Client: My target is the putative RNase MJ0127 from Methanocaldococcus jannaschii: MPKKDVRAFLYDILENMKDIIDFTNDMTFDEFLKDKKTQKAVIRSLEVIGEAVKNLPEDFINKYPQVPWKGMARLRDKLIHHYFGINYEIIWDIVINKVPNDIKEIEEIIKDIEGEDENSI

My starting binder is an antibody Fv: VH: QVQLQESGPGLVKPSQTLSLTCSFSGFSATSSGFSIGWIRQPSGKGLEWLAHILRLRSKDYNPSLKSRLTISKDTSKNQVSLKITSVTAADTAVYFCAHMEVITGAFDYWGQGTLVTVSS VL: DIQMTQSTSSLSASVGDRVTITCRASQSIGGDLNWYQQKPGKAVKLLIYYASSLQSGVPSRFSGSGSGTDYTLTISSLQQEDFATYFCQQATFTTSTFGQGTKLEIK

Computed backbone of the complex, before any changes:
């Protein structure tokens, strides 16, 4: 896969992660449980993230094991196959305790890829 | 190091309430991804999931036993409790508590188990 | 409700054998399947999660595979310490179901 295509998927992942943060900003768990619009927006963003991850080459995923790529793809599959049984406390934990760190890791990966392009001139 | 230990009464009479406690260390009830589940195993038989509890308030029960089960936690003591009401001989089993990874539902660390016998 | 079936209740094998243990779900489960090892007097041990991911500290002779309804645990070269009972488990976000178990015995 060309580096441009990988970068496009990474930016899609990053944008959707940042959207999740924006959707849930200043929100408590009790507010999240009562806010069906935000719940659906967060779920959709997680699905888009997992789909984008599925398009990443296996050797790329193996190069950056600090990001839980396979877990993101599997979460998307579980959300799609179990839509009546979603546990929103699990979704909330991902939003609050996983997404912020994953944003930082994705940003570092993008810098690493862009640095490789500069050094390859 | 994650450790879990079950404690229970050993012997319970039919129709009484069975109370079990899981004490754990190596993680906190306030930690991200906290979850504890209860599983039982009658002698010579398989494993049966009973319930699990998450960090904030989510609780899930085996549907076939739900009316008899109550799971709760004491965050300050790092303890999770399970109550089973109206016990019969069918509730005689080894009871395990285990840490659950919340996305996979996998029980990655188990206690040694505690035997509970229901007998007159 | 999803049912998990391990049709073989016991299996005899010798040290060095390649052993395959099977698990079938009553409906497609998307790879949400975990494998456990139980020995008398010892804590239950997670071996495999997400059908094929090896738990930390588990020897590489253990592997998992499968999709849809059919899943397998493979031990590539059986060791003396591998004689135990093996359980599969499926978990939704809200429920969990174990297979009946397969006892692996020395031949």
């Amino acid at each position: 896969m060309p580096k441009k295509d990988v970068r496009a998927f990474l930016y899609d992942i990053l944008e959707n992660m940042k959207d999740i943060i924006d959707f849930t900003n200043d929100m408590t768990f009790d507010e999240f449980l009562k806010d069906k619009k935000t719940q659906k927006a967060v779920i959709r963003s997680l699905e888009v993230i997992g789909e984008a991850v599925k398009n990443l080459p296996e050797d790329f995923i193996n190069k950056y094991p600090q990001v839980p790529w396979k877990g993101m793809a599997r979460l998307r599959d579980k959300l799609i196959h179990h839509y009546f049984g979603i546990n929103y406390e699990i979704i909330w934990d991902i939003v609050i305790n996983k997404v912020p760190n994953d944003i930082k890791e994705i940003e570092e990966i993008i810098k690493d890829i862009e640095g490789e392009d500069e050094n390859s001139i | 190091q994650v450790q879990l230990q079950e404690s229970g009464p050993g012997l319970v009479k039919p129709s009484q309430t069975l109370s079990l406690t899981c004490s754990f260390s190596g993680f906190s009830a306030t930690s991200s991804g906290f979850s504890i589940g209860w599983i039982r195993q009658p002698s010579g038989k398989g494993l049966e999931w009973l319930a699990h509890i998450l960090r904030l308030r989510s609780k899930d029960y085996n549907p076939s036993l739900k009316s008899r089960l109550t799971i709760s936690k004491d965050t300050s003591k790092n303890q999770v409790s399970l109550k089973i009401t109206s016990v019969t001989a069918a509730d005689t089993a080894v009871y395990f508590c285990a840490h659950m990874e919340v996305i996979t539902g996998a029980f990655d660390y188990w206690g040694q188990g505690t035997l509970v016998t229901v007998s007159s | 409700d999803i049912q998990m079936t391990q049709s073989t209740s016991s299996l005899s094998a010798s040290v060095g054998d390649r052993v395959t243990i099977t698990c079938r779900a009553s409906q497609s489960i998307g790879g949400d399947l975990n494998w456990y090892q139980q020995k008398p007097g010892k804590a239950v041990k997670l071996l495999i999660y997400y059908a094929s991911s090896l738990q930390s500290g588990v020897p590489s002779r253990f592997s998992g595979s499968g999709s849809g309804t059919d899943y397998t645990l493979t031990i590539s070269s059986l060791q003396q310490e591998d004689f135990a009972t093996y359980f599969c488990q499926q978990a939704t976000f809200t429920t969990s179901t174990f297979g009946q178990g397969t006892k692996l015995e020395i031949k």

How does it sit?

Consultant: All the structures here are predicted, and the outcomes are computed from them, not measured. H: and L: mark the binder's heavy and light chains, target residues have no prefix, and each chain is numbered sequentially.

CDR-H2 gathers around Glu89, hydrogen bonding to it through the backbone, while H:Leu56 and H:Arg57 rest on Phe29. In CDR-H1, H:Ser32 hydrogen bonds to Asp93 and Asn97, and CDR-H3 covers Ile90 and Ile94. The light chain meets the helical stretch carrying Arg74 and Lys78, with L:Phe93 nestled among Leu75, Lys78, Leu79, Ile86 and Ile90.

Client: What does L:S52D do?

Consultant: It gives a predicted gain. This CDR-L2 serine only grazes Arg74, whereas aspartate forms salt bridges with Lys70 and Arg74. Matching that basic patch probably outweighs the hydrogen bond L:Ser53 loses to Arg74. The mutant becomes the template, the best design so far, on which further mutations are made.

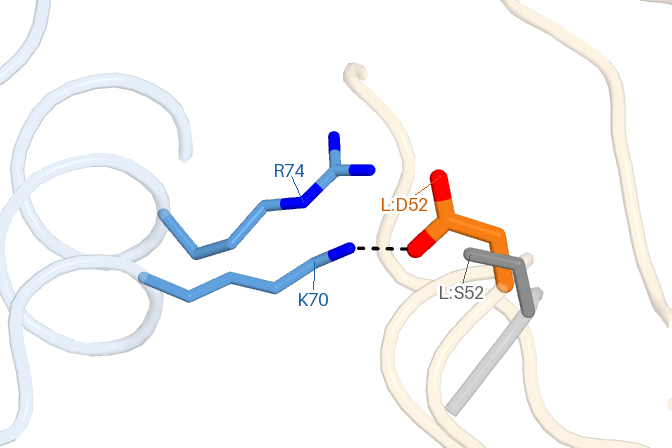
L:S52D beside target Lys70 and Arg74, with the old side chain gray, the new one orange and target residues blue. The close-ups each come from a single predicted structure, whose polar contacts are dashed; the text follows the consensus of the predictions, so the two can differ.

Client: How about H:L56V with H:R57I?

Consultant: That is a predicted loss, so the template stays. Both CDR-H2 positions keep their contact with Phe29 and their backbone bonds to Glu89, but isoleucine lacks arginine's salt bridge to Asp30 and its reach to Leu33. H:Asp60 also loses its hydrogen bond to Asn87. Adjacent beta-branched residues may suit this loop poorly, though neither mutation can be blamed alone.

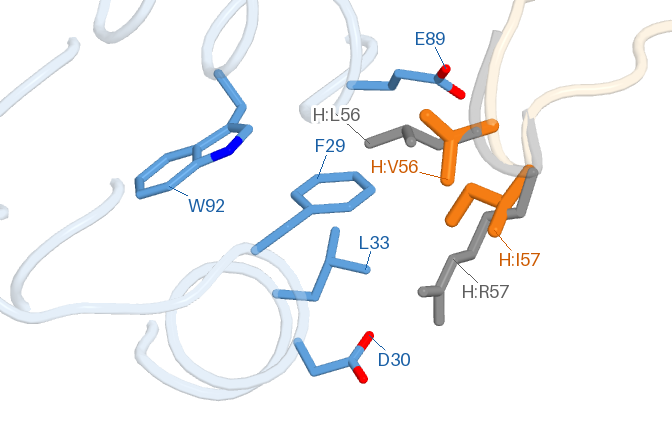
H:L56V and H:R57I with target Phe29, Asp30, Leu33, Glu89 and Trp92.

Client: And H:R57Y with L:G30K?

Consultant: This pair also comes out as a predicted loss and is dropped. Tyrosine still lies against Phe29 and Leu33 but has no charge to pair with Asp30. In CDR-L1, glycine's backbone bond to Arg74 gives way to lysine's contact with His81, while CDR-L3 loses a bond to Lys78 and its contact with Leu75. The cost could come from either chain.

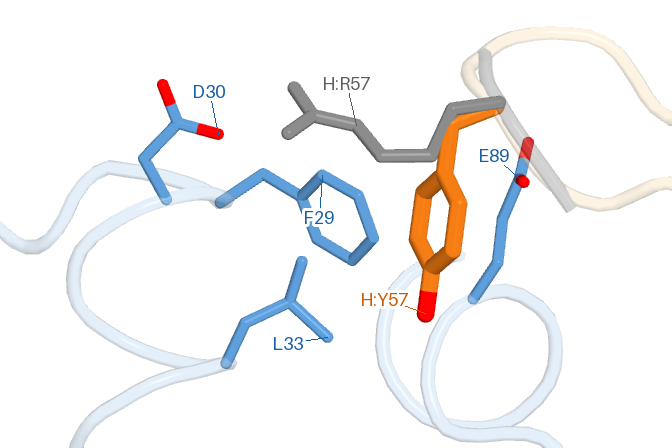
H:R57Y near target Phe29, Asp30, Leu33 and Glu89.

Client: What happens with H:R57E and L:T92S?

Consultant: Together they bring a predicted gain, and both enter the template. Glutamate gives up Phe29, Leu33 and the Asp30 salt bridge, and only skims Glu89. In CDR-L3, serine loses threonine's contact with Phe84 and brushes Lys78. Meanwhile H:Ser58 adds a hydrogen bond to Glu89, and L:Thr94 settles against Ile86 and Asn87. The benefit may lie in how these neighbours sit, but neither mutation can be singled out.

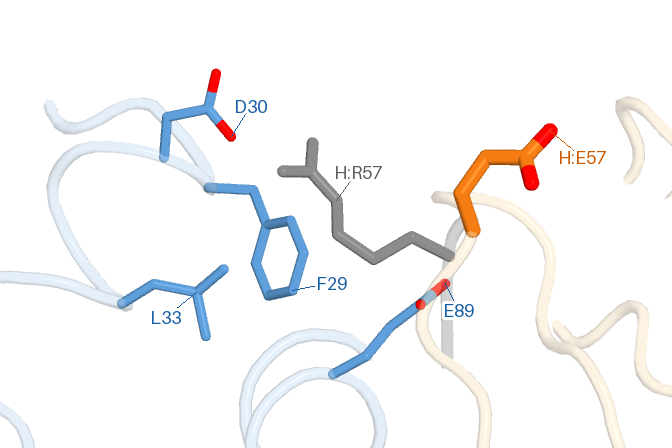
H:R57E with target Phe29, Asp30, Leu33 and Glu89.

Client: Where does L:Y50Q land?

Consultant: About level with the template, so tyrosine stays. Glutamine at this CDR-L2 position keeps both the packing against Arg74 and the backbone bond to it, which suggests the aromatic ring is dispensable.

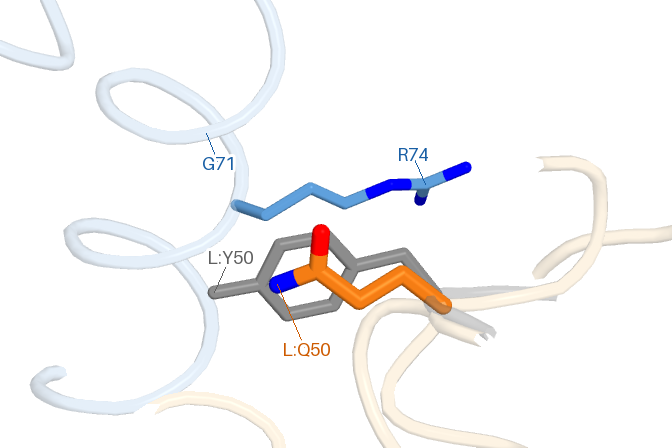
L:Y50Q beside target Gly71 and Arg74.

Client: What about H:I103Y with L:F93D?

Consultant: The result is a large predicted loss, and neither is kept. In CDR-H3, tyrosine retains Ile94 and Lys98, adds Ile90 and a hydrogen bond to Asp93, and loses a backbone bond to Lys78. In CDR-L3, aspartate abandons phenylalanine's whole hydrophobic seat and is left with faint contact to His82 and Gly85. A small, charged group is a poor partner for leucines and isoleucines, so L:F93D is the likelier culprit, though it is not isolated.

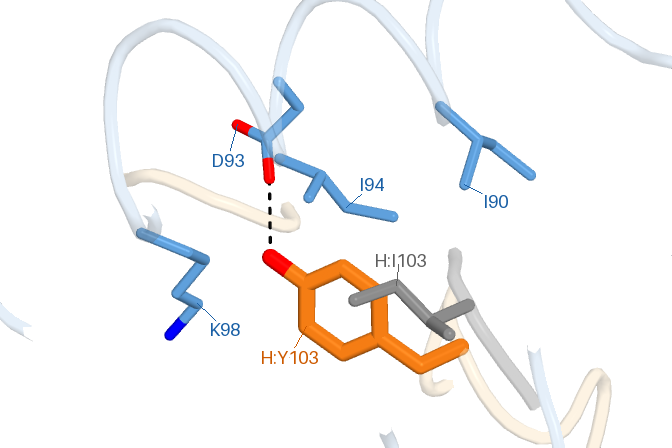
H:I103Y among target Ile90, Asp93, Ile94 and Lys98.

Client: How does L:S53D fare?

Consultant: The prediction hardly moves, and the template stands. Serine's hydrogen bond to Lys70 becomes salt bridges to Lys70 and Arg74, but neighbouring L:Asp52 loses its bridge to Lys70, and L:Tyr50 its backbone bond to Arg74. The two aspartates seem to compete for the same partners.

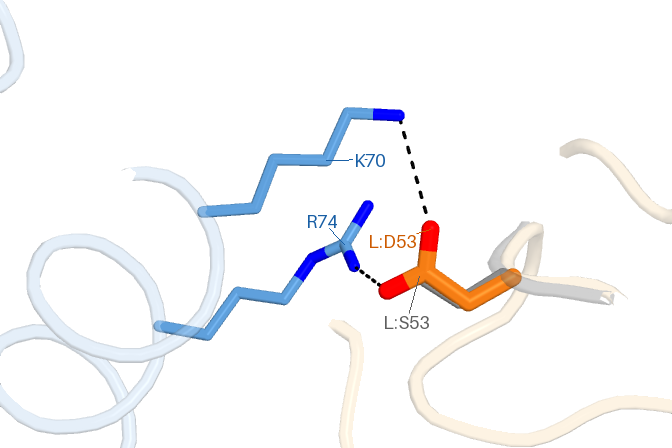
L:S53D next to target Lys70 and Arg74.

Client: And H:L54Y with H:T104Q?

Consultant: A predicted loss leaves both out. In CDR-H2, tyrosine keeps leucine's contacts with Glu89 and Ile90 and adds Asn87. In CDR-H3, glutamine is as marginal to Lys78 as threonine, and adjacent H:Ile103 loses its backbone bond to that lysine. Extra bulk may be unwelcome, but the contacts offer no clear explanation.

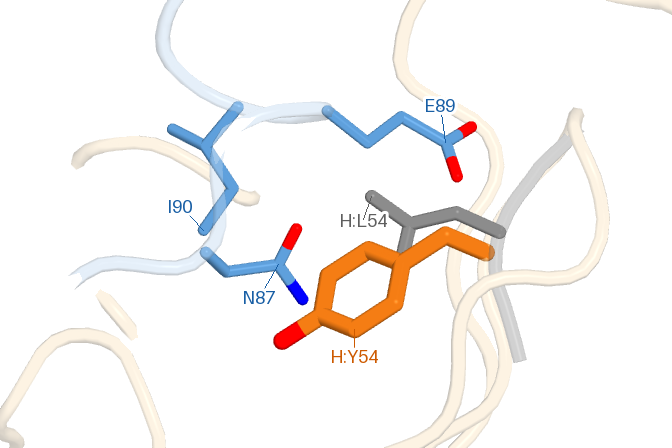
H:L54Y with target Asn87, Glu89 and Ile90.

Client: What comes of H:V102I with L:F93W?

Consultant: It is roughly a tie, so the template is unchanged. In CDR-H3, isoleucine presses against Ile90 and Asp93, which valine scarcely reaches. Tryptophan occupies much the same hydrophobic patch as phenylalanine, adding Asn87 and Ile91 while leaving His82. Backbone bonds to Lys78 and Arg74 disappear elsewhere, perhaps offsetting the added packing.

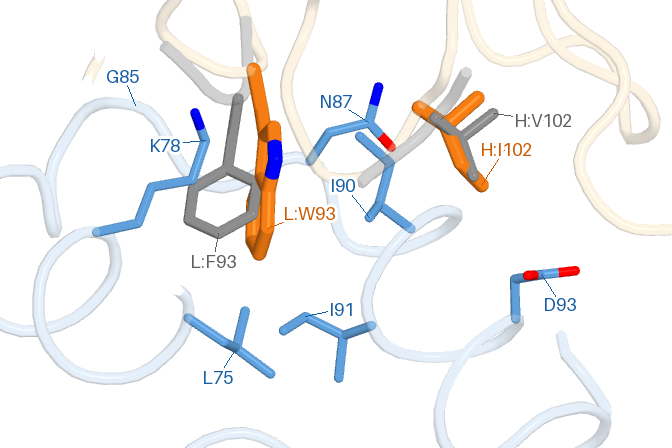
L:F93W and H:V102I with target residues including Leu75, Lys78, Ile90, Ile91 and Asp93.

Client: What if L:G30K and L:Y50Q are combined?

Consultant: There is no appreciable predicted change, and neither carries forward. Lysine leans on His81, where glycine makes only glancing contact, and glutamine again preserves the interactions with Arg74. This tolerance hints that H:R57Y is the costlier half of the earlier L:G30K mutant, although the template differs.

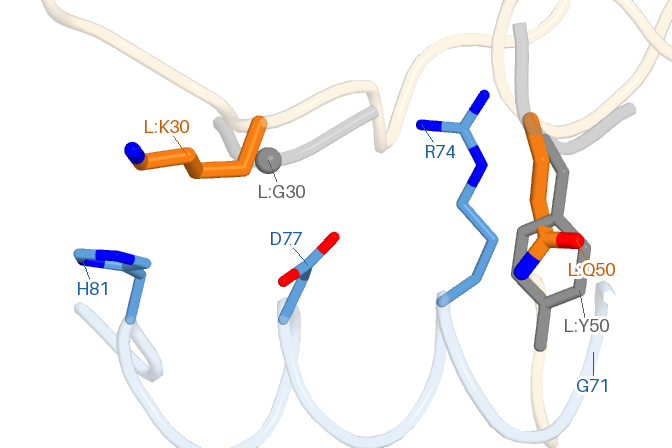
L:G30K and L:Y50Q near target Gly71, Arg74, Asp77 and His81.

Client: And L:G31H, next door in CDR-L1?

Consultant: That mutant shows a predicted loss, so glycine remains. Glycine sits at the edge of Arg74, while histidine finds no consistent partner. Across the interface, the heavy chain loses hydrogen bonds to Asn97 and Asn87 and packing against Ile94. A bulky residue here may reshape the loop and shift the whole Fv.

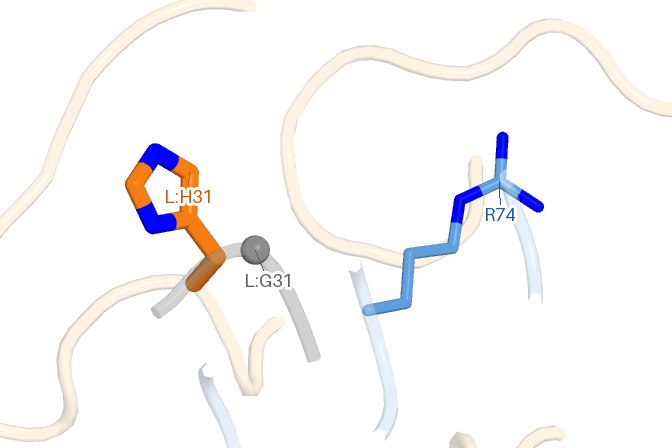
L:G31H shown with target Arg74.

Client: What does H:V102I do alone?

Consultant: It earns a predicted gain and joins the template. One extra carbon turns valine's slight contact with Ile90 and Asp93 into proper packing, with no other contacts changing, so it probably fills a small gap. This also suggests that L:F93W cancels the benefit when the two are paired.

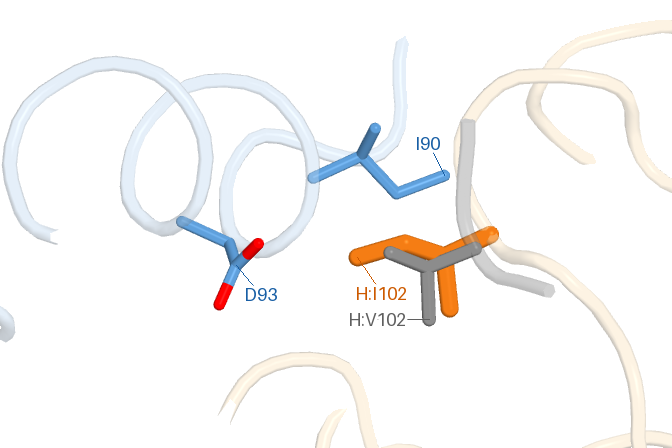
H:V102I beside target Ile90 and Asp93.

Client: How does H:E57K compare?

Consultant: It registers a predicted loss, and glutamate is retained. Lysine recovers much of what arginine offers: contact with Phe29, the Asp30 salt bridge and the backbone bond to Glu89. However, H:Ser58 loses its added hydrogen bond to Glu89, and L:Thr94 leaves Ile86 and Asn87. Those are the very contacts that appear with H:R57E and L:T92S, so they may matter more than the salt bridge.

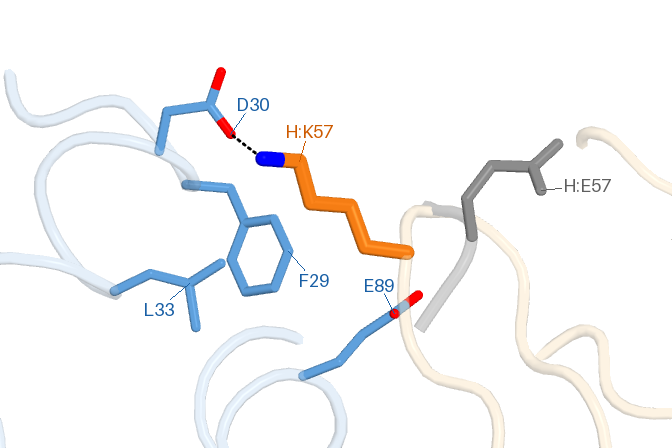
H:E57K near target Phe29, Asp30, Leu33 and Glu89.

Client: What about H:S32K with H:I103R?

Consultant: The predicted effect is neutral, so the template holds. Arginine trades isoleucine's packing against Ile94 for a salt bridge to Asp93 and contact with Lys98. In CDR-H1, lysine still touches Asn97 but forfeits serine's hydrogen bonds to it and to Asp93, and H:Gly33 also lets go of Asp93. One way of engaging that aspartate apparently replaces another.

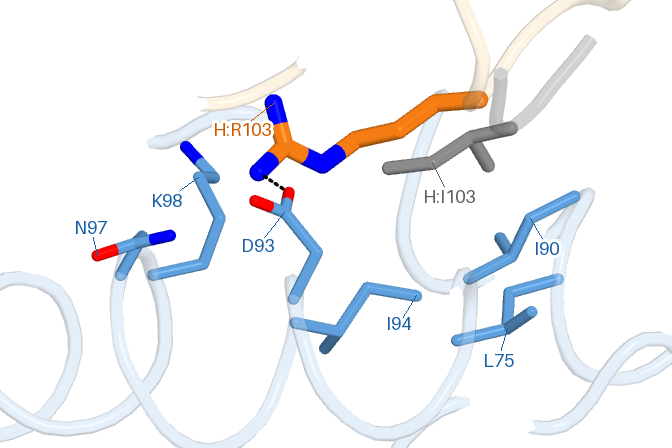
H:I103R among target Leu75, Ile90, Asp93, Ile94, Asn97 and Lys98.

Client: And H:I102L?

Consultant: The two rank about equally, and isoleucine stays. Leucine covers the same Ile90 and Asp93, so size seems to count for more than branching here.

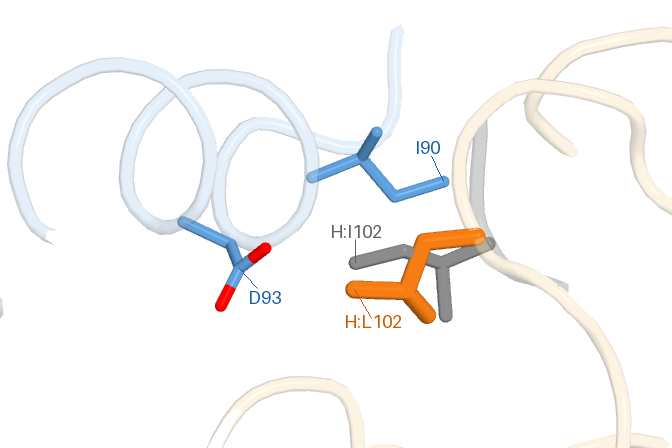
H:I102L with target Ile90 and Asp93.

Client: How do H:E57N and H:I103W do together?

Consultant: They produce a predicted loss and are set aside. Asparagine, like glutamate, only skims Glu89. Tryptophan keeps Ile94 and adds Lys98 and a backbone bond to Lys78, but L:Asp32 loses its salt bridge to Lys78, L:Ala91 its bond to the same lysine, and H:Gly33 its bond to Asp93. The large ring may displace these interactions, though asparagine could share the blame.

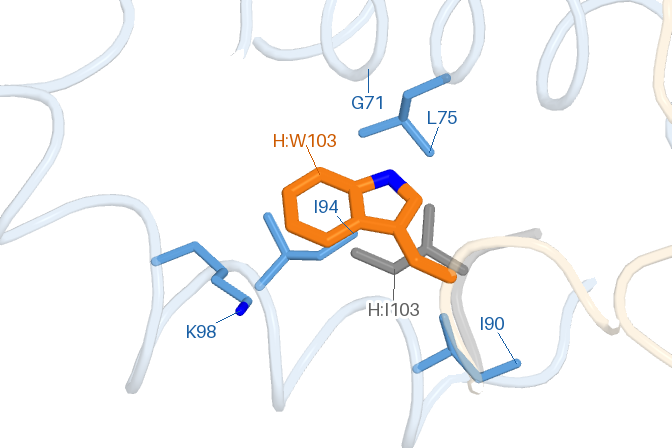
H:I103W with target Gly71, Leu75, Ile90, Ile94 and Lys98.

Client: Which design ranks highest overall?

Consultant: The one carrying L:S52D, H:R57E, L:T92S and H:V102I. It shows a large predicted gain over the start, and its interface is modelled with confidence.

Its sequence is: VH: QVQLQESGPGLVKPSQTLSLTCSFSGFSATSSGFSIGWIRQPSGKGLEWLAHILRLESKDYNPSLKSRLTISKDTSKNQVSLKITSVTAADTAVYFCAHMEIITGAFDYWGQGTLVTVSS VL: DIQMTQSTSSLSASVGDRVTITCRASQSIGGDLNWYQQKPGKAVKLLIYYADSLQSGVPSRFSGSGSGTDYTLTISSLQQEDFATYFCQQASFTTSTFGQGTKLEIK

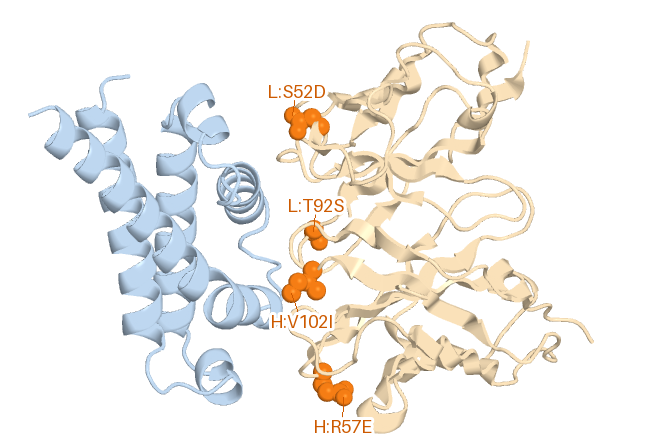
The whole final complex, with the target pale blue, the binder pale orange and side chains that differ from the start as orange spheres.

Client: So what does this target want from a binder?

Consultant: The predictions favor a hydrophobic centre around Ile90. That means phenylalanine at L:93, also reaching Leu75, Leu79 and Ile86, isoleucine or leucine at H:102, and moderately sized aliphatic residues such as H:Leu54 and H:Ile103.

Around that centre, they favor an acid at L:52 facing Lys70 and Arg74, with nothing gained from a second at L:53. The best design also pairs L:Asp32 with Lys78, and keeps hydrogen bonds from CDR-H2 to Asn87 and Glu89 and from CDR-H1 to Asp93 and Asn97. At H:57, glutamate is preferred to lysine despite touching less of the target.

They argue against histidine in place of L:Gly31 and, on the weaker evidence of paired mutations, against aspartate at L:93 and large aromatics at H:54 or H:103. An added contact is best judged alongside what it costs the rest of the interface.